Interviewer: Which surface does the binder cover? The target is a virion structural protein from an unclassified Caudoviricetes phage, and the design is a 94-residue minibinder.

Target: MLQKKQEVILKQTLAVNALKGRSRIVLGNEGDKFSVVAPHENLAGYYYMRGTNPECPPMSVLHFTEVVA

Starting binder: SKEKEIEKILEKLQEKYVKGKSEKEVIEELKKELKNKFGVEDIDFGEGEPESPVVLSFAQYFQFYLDLGKEPIEEKEKKDIKKVLVKQLLDLIN

This is the structural model for those sequences.
Amino acid sequence: MLQKKQEVILKQTLAVNALKGRSRIVLGNEGDKFSVVAPHENLAGYYYMRGTNPECPPMSVLHFTEVVA
Amino acid sequence: SKEKEIEKILEKLQEKYVKGKSEKEVIEELKKELKNKFGVEDIDFGEGEPESPVVLSFAQYFQFYLDLGKEPIEEKEKKDIKKVLVKQLLDLIN
């Protein structure tokens, strides 16, 4: 279980598919640092996380298996 | 602006979800809003795709945004997830 404010490192690139074309919006790259904001109340293992990469969205939702503490 | 219109649509839909509308109903309302206001049709949101923790569909990410409305999280923190959706929808209508 991840704790609030725990710093984690993304172990692989995460993205969301764009609605137009085949591109993706990158949520974070491998090696990017995130901090835990809160667990998702209904989806086990998912967490709201704040990112530090200025080229990516400042907030994302990540499954705990996609990060290393 | 189109960006502000999209933001208002997303906020209204999140509120409806919090008040009890299903994910499916809200997605259909989003499709109707996009058609009526921007003339965009036949949008593939990735509904029914297998869940992936690495590459999310629009529908999966939209669900996270809807669920955010039920979470005890500060409003300023909620705004950032909305930005991804706004960008995707702007790219679609432009």

Designer: It covers mostly strands and their connecting loops. A binder loop runs along the target's strand edge at A15 and N17, while the binder's third and fourth helices cover hydrophobic target residues such as V16, L19, I25, Y48 and M59. Charged target residues, including E41 and R50, lie nearby. All structures and affinities here are computed, with no experiment behind them.

Interviewer: Each round alters the template, the best design so far. What does P53Y/L68E do?

Designer: Predicted affinity falls, and the variant cannot be placed reliably. In the template, loop residue P53 only grazes the target's L14 and E66, while L68, in the third helix, rests against the target's Y48. Glutamate puts a charge at that greasy contact, though either substitution could be responsible.

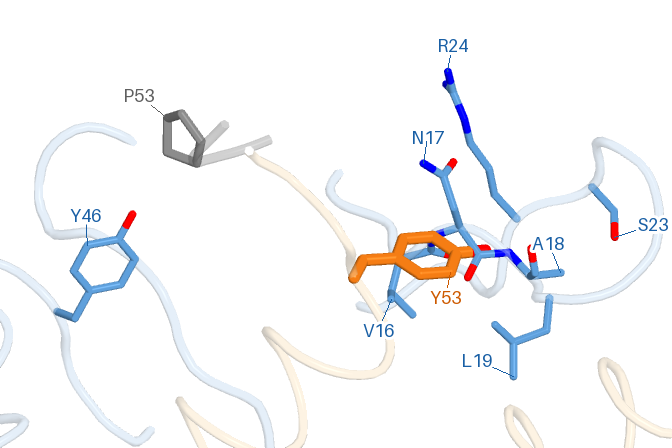
P53Y laid onto the earlier pose near target V16, N17 and R24, with the old side chain gray, the new one orange and target residues blue. Throughout, dashed lines are the polar contacts of just the one model drawn; the text follows the consensus of the predictions, so the two can differ.

Interviewer: And F45P/D67N/E71K/L92F?

Designer: Predicted affinity drops, leaving no dependable pose. The binder's F45 and L92 normally touch the target's L19, D67 hydrogen-bonds to target H40, and E71 to the backbone of target E41. Lysine might seem suited to that acidic neighbour, but any benefit is hidden among the other changes, including proline's removal of an aromatic ring.

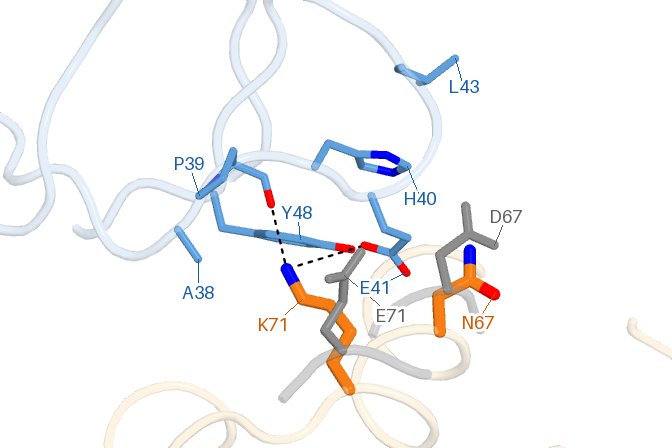
E71K and D67N beside target H40, E41 and Y48.

Interviewer: What about S57R alone?

Designer: It brings a large fall in predicted affinity, with no trustworthy pose. The binder's S57 sits just before the third helix and only brushes target V16. That slight contact explains little, but I suspect a long, charged arginine is hard to fit beside the paired strand.

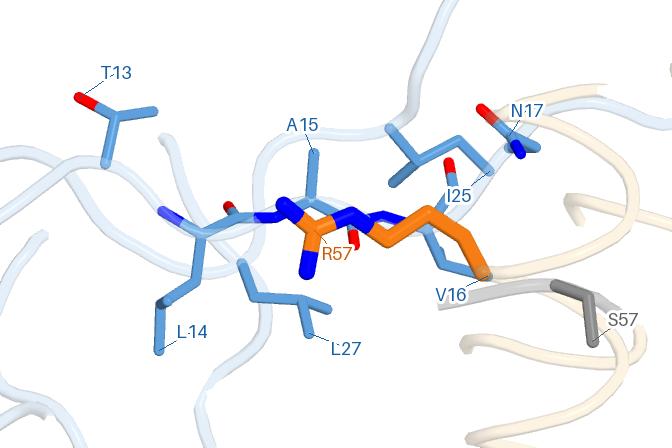
S57R laid onto the earlier pose near target A15, V16 and N17.

Interviewer: How does L56I/L68R fare?

Designer: Predicted affinity is lower, and the placement is uncertain. The binder's L56 pairs its backbone with target A15 and N17 and touches V16. Isoleucine branches closer to that backbone, while arginine brings a charge to target Y48. This round cannot separate the effects.

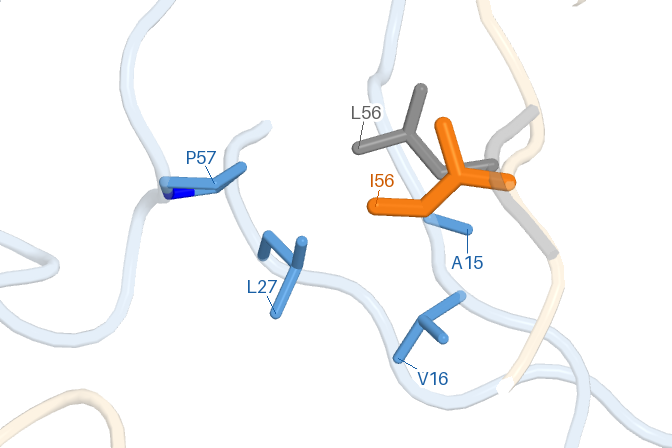
L56I beside target A15, V16 and L27.

Interviewer: And L68R by itself?

Designer: Predicted affinity falls here too, again without a reliable pose. This substitution is therefore enough to do harm, so the previous round says little about isoleucine. The target's Y48 ring probably suits a compact hydrophobic partner better than a long, charged one.

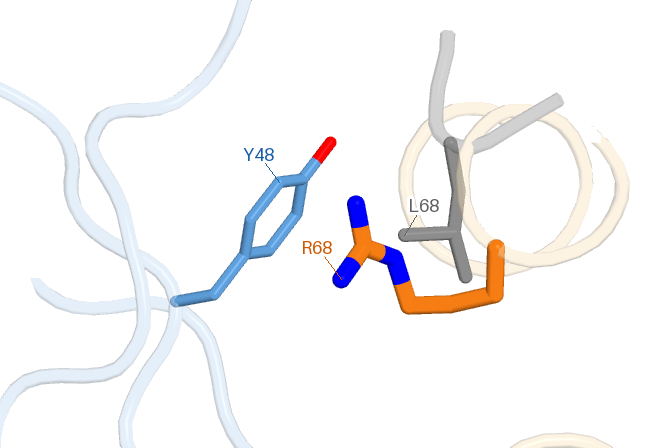
L68R beside target Y48.

Interviewer: What happens with Y61F/L68K/D80N/D91E?

Designer: Predicted affinity falls steeply, and no convincing complex emerges. In the template, the binder's Y61 lies against target V16 and L27 from the third helix. In the fourth, D80 meets target P58 and M59, and D91 skims K20. Another charge at binder position 68 is a plausible culprit, but the other substitutions cannot be judged individually.

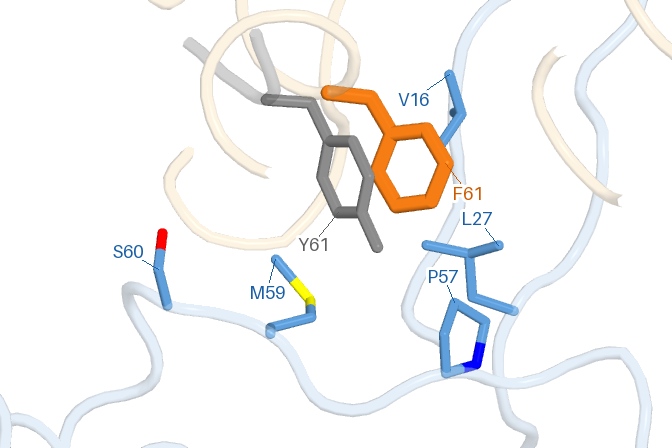
Y61F near target V16, L27 and M59.

Interviewer: Next is V55F/Y61N.

Designer: The loss in predicted affinity is large, and the pose is unresolved. Binder loop residue V55 normally leans on target R24, where phenylalanine may be too bulky. Asparagine at binder position 61 also removes the ring covering target V16 and L27. Either could matter.

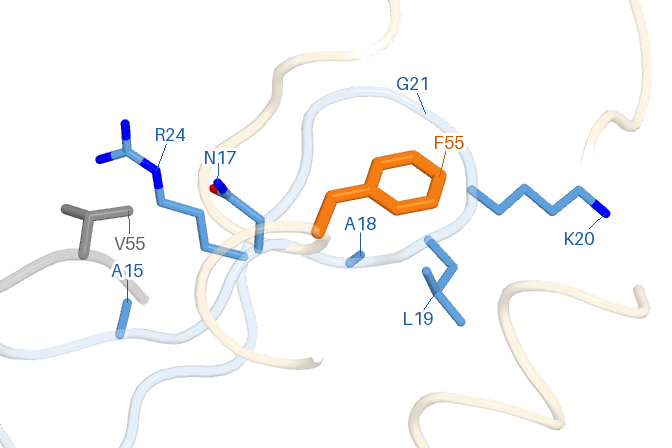
V55F laid onto the earlier pose near target N17 and R24.

Interviewer: What does Q88Y do?

Designer: It lowers predicted affinity, and the binder has no secure placement. From the fourth helix, Q88 hydrogen-bonds to the backbone of target N17 and touches I25. A rigid tyrosine probably cannot reproduce the reach and geometry of that amide.

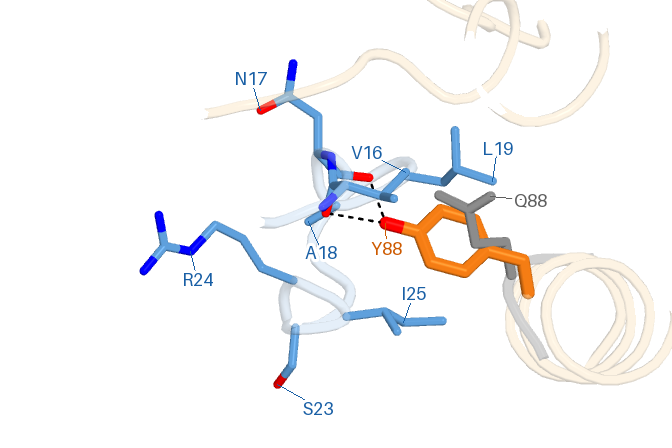
Q88Y near target N17, R24 and I25.

Interviewer: And Y61D/D91L/L92F?

Designer: Predicted affinity drops sharply, with no credible pose. Aspartate replaces the binder's ring with a charge beside hydrophobic target V16 and L27, which is likely costly. The other substitutions alter the fourth helix near target K20 and L19, and may contribute.

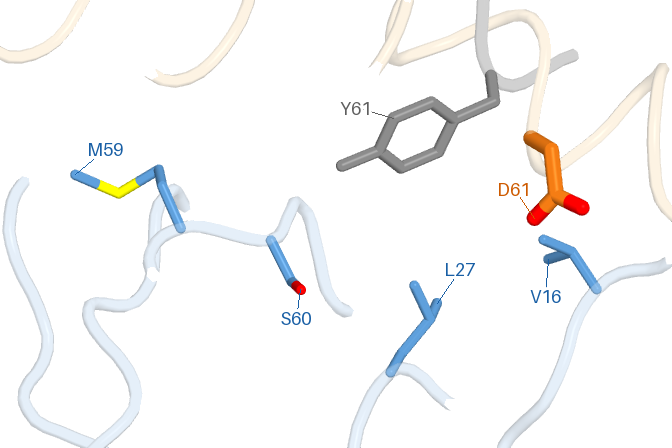
Y61D beside target V16 and L27.

Interviewer: How about L56N/V84N?

Designer: Down goes predicted affinity, and the pose is again doubtful. The binder's V84, in the fourth helix, normally sits against target I25 and P57, which offer an amide little. Asparagine at binder position 56 might also unsettle the strand pairing, but neither substitution is isolated.

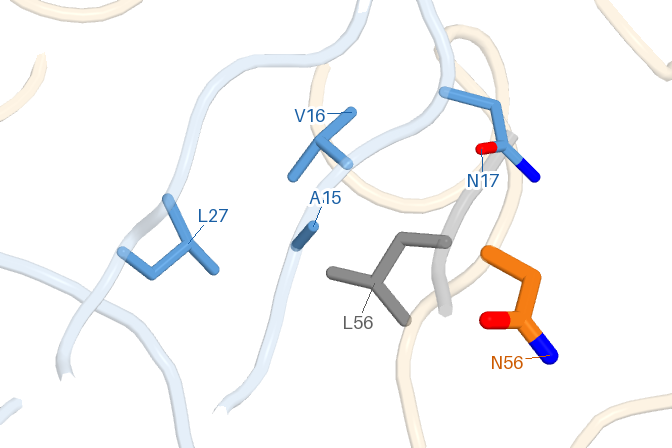
L56N beside target A15, V16 and N17.

Interviewer: What comes of V54N?

Designer: Predicted affinity rises, and this becomes the template. In the binder's loop, valine touches target Q12 and L14 and pairs its backbone with A15. Asparagine gives up L14, keeps the other contacts and adds a hydrogen bond to the backbone of target T13. A small amide seems well suited to this exposed strand edge.

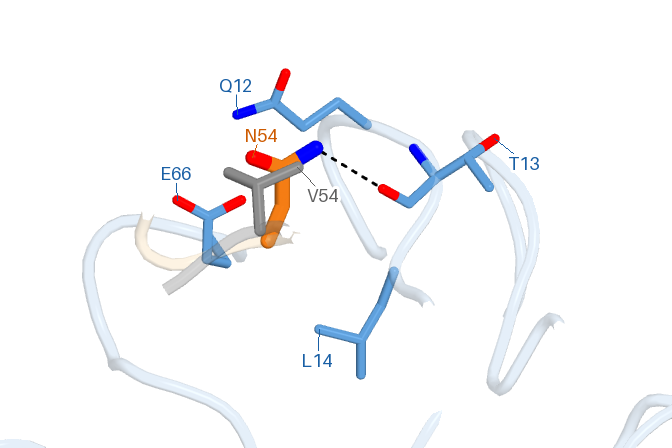
V54N beside target Q12, T13 and L14.

Interviewer: From there, I43L/E71Q/I81L/L92V?

Designer: Predicted affinity rises again, and all four substitutions carry forward. Binder loop residue 43 goes from grazing target L19 to resting against L19 and K20, and neighbouring D44 gains a backbone hydrogen bond with L19. In the fourth helix, V92 keeps target L19 and adds K20, while L81 preserves contact with Y48 and M59.

The binder's Q71 removes a negative charge beside target E41, keeps the hydrogen bond to its backbone and adds another to that of P39. Less repulsion and a closer fit around target L19 may both help, but the credit is shared.

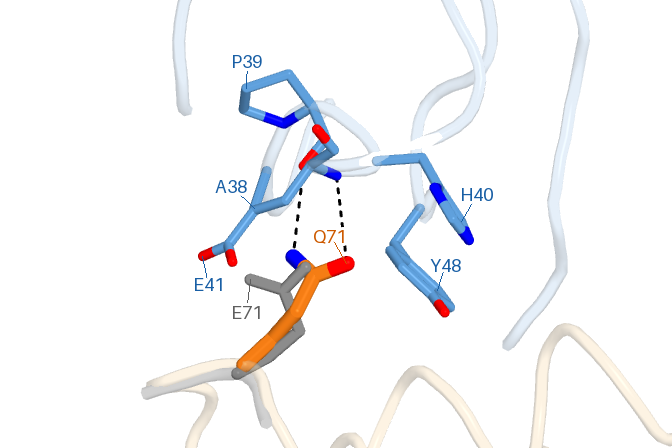
E71Q beside target P39, E41 and Y48.

Interviewer: What about L43V/F64W?

Designer: Predicted affinity declines. The binder's shorter V43 keeps target L19 but loses K20, and the D44 backbone bond disappears, although Q88 now reaches L19. In the third helix, F64 nestles among target H40, L43, Y46 and V61. Tryptophan retains only V61 and the backbone hydrogen bond to target Y48, suggesting that the larger ring fits poorly.

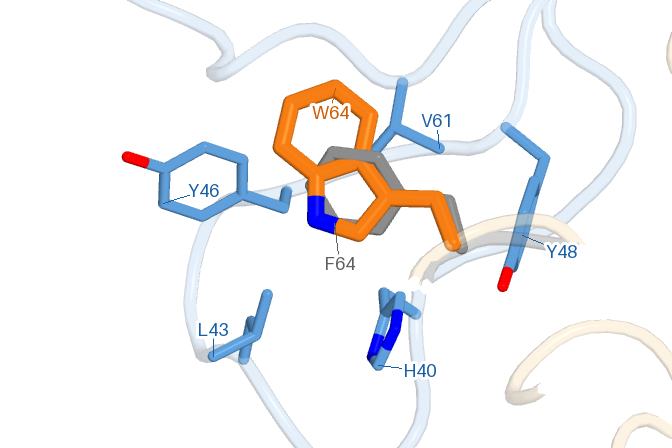
F64W near target H40, L43, Y46 and V61.

Interviewer: And L43T/K87N?

Designer: Predicted affinity is essentially unchanged, so the template stays. The binder's T43 touches target L19 but not K20, and N87, in the fourth helix, loses lysine's contact with target I25. Meanwhile the binder's own E41 gains a backbone hydrogen bond to target K20. The lost contacts may be minor, or the new bond may offset them.

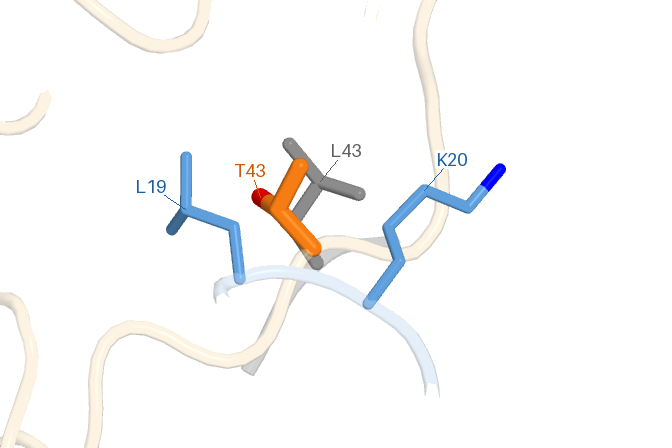
L43T beside target L19 and K20.

Interviewer: What does L56N/F58E/L81V give?

Designer: It gives a large drop in predicted affinity, and the binder shifts. N56 now only brushes target A15 and N17, losing the backbone pairing. In the third helix, E58 gives up phenylalanine's contact with target L19 and just skims K20, while in the fourth, V81 keeps M59 but loses Y48.

The binder's D44 and F64 also lose their backbone bonds. Its Y61 now pairs with target N17 and its L30 reaches L19, apparently too little compensation for so much disruption.

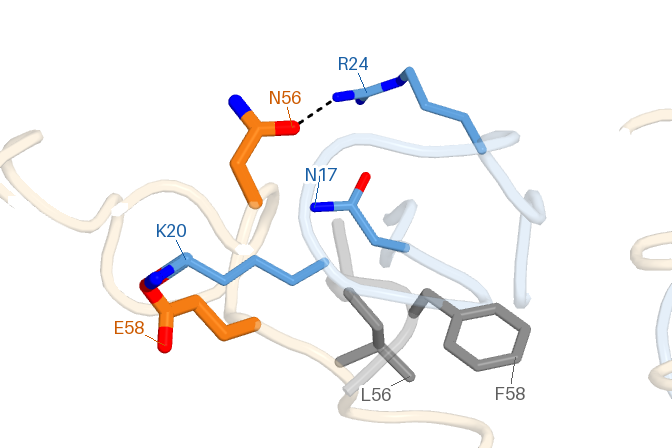
L56N and F58E near target N17, K20 and R24, with the old binder laid onto the new pose.

Interviewer: How does E49H/E51G/K82M turn out?

Designer: Predicted affinity improves, making this the template. Binder positions 49 and 51 lie in a loop and 82 in the fourth helix, and none touches the target consistently before or after. The contacts do not explain the gain, though altered charge or loop flexibility might.

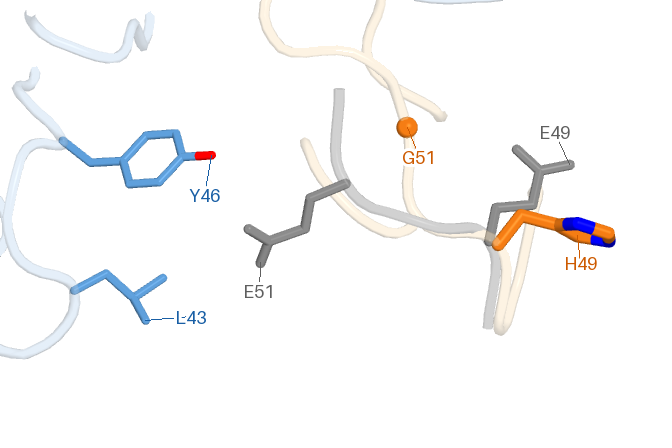
E51G and E49H, drawn with target L43 and Y46.

Interviewer: And L56Q/Y61F?

Designer: Predicted affinity climbs, and both substitutions are kept. The binder's Q56 preserves the pairing with target A15 and N17, regains a V16 contact that leucine lacks in this template, and hydrogen-bonds to the backbone of target V61. Glutamine is a carbon longer than asparagine, which may let it reach that far.

The binder's F61 still covers target V16 and L27, so the tyrosine hydroxyl seems dispensable. Its earlier poor showing may reflect its companions, though this round does not isolate either substitution.

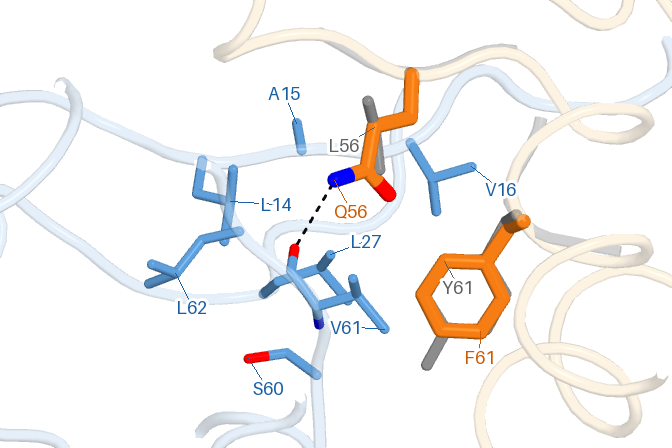
L56Q and Y61F near target V16, L27 and V61.

Interviewer: What happens with F58V/P72R?

Designer: Predicted affinity falls, so neither is kept. The binder's V58 still touches target L19, but offers less surface than phenylalanine. In the loop between helices, P72 grazes target E41, whereas arginine finds no lasting partner despite the opposite charge. The binder's P53 also loses contact with target E66. Either substitution could account for the decline.

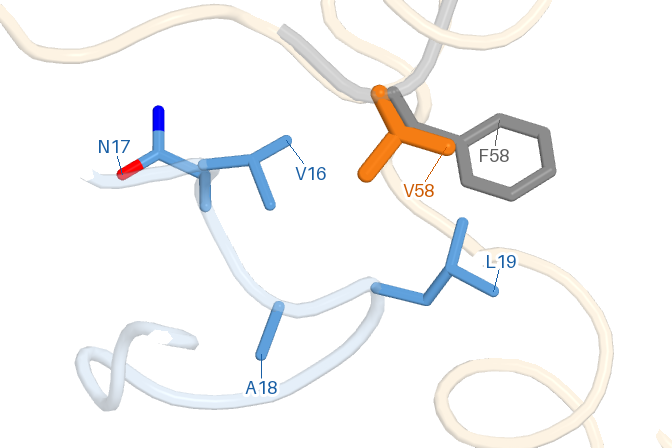
F58V near target V16, N17 and L19.

Interviewer: Which design is best overall?

Designer: The template that emerges from L56Q/Y61F. It has a confidently modelled interface and far higher predicted affinity than the start, carrying I43L/E49H/E51G/V54N/L56Q/Y61F/E71Q/I81L/K82M/L92V.

Final binder: SKEKEIEKILEKLQEKYVKGKSEKEVIEELKKELKNKFGVEDLDFGEGHPGSPNVQSFAQFFQFYLDLGKQPIEEKEKKDLMKVLVKQLLDVIN

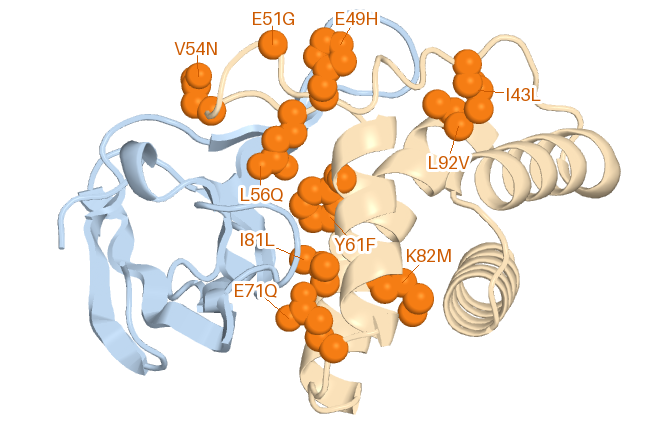
The final complex, with the target pale blue, the binder pale orange and side chains that differ from the start as orange spheres.

Interviewer: So what does this target want from a binder?

Designer: The predictions favor backbone pairing with target A15 and N17, supplied by binder positions 54 and 56. Neutral amides suit the target's exposed backbone: asparagine at binder position 54, and glutamine at 56, 71 and 88.

They also favor hydrophobic cover. The binder's F61 meets target V16 and L27, F64 sits against L43, Y46 and V61, and L68 and L81 meet Y48. Binder V84 touches target P57, while F45, F58 and V92 gather around L19. At the edge, the binder's E77 and D80 form salt bridges with target R50.

The clearest things to avoid are arginine at binder positions 57 or 68 and tyrosine at 88, each of which lowers predicted affinity alone. With less certainty, because they come in combinations, the predictions also discourage other charges at 68, small polar residues at 61 or 84, asparagine at 56, tryptophan at 64 and losing the ring at 58.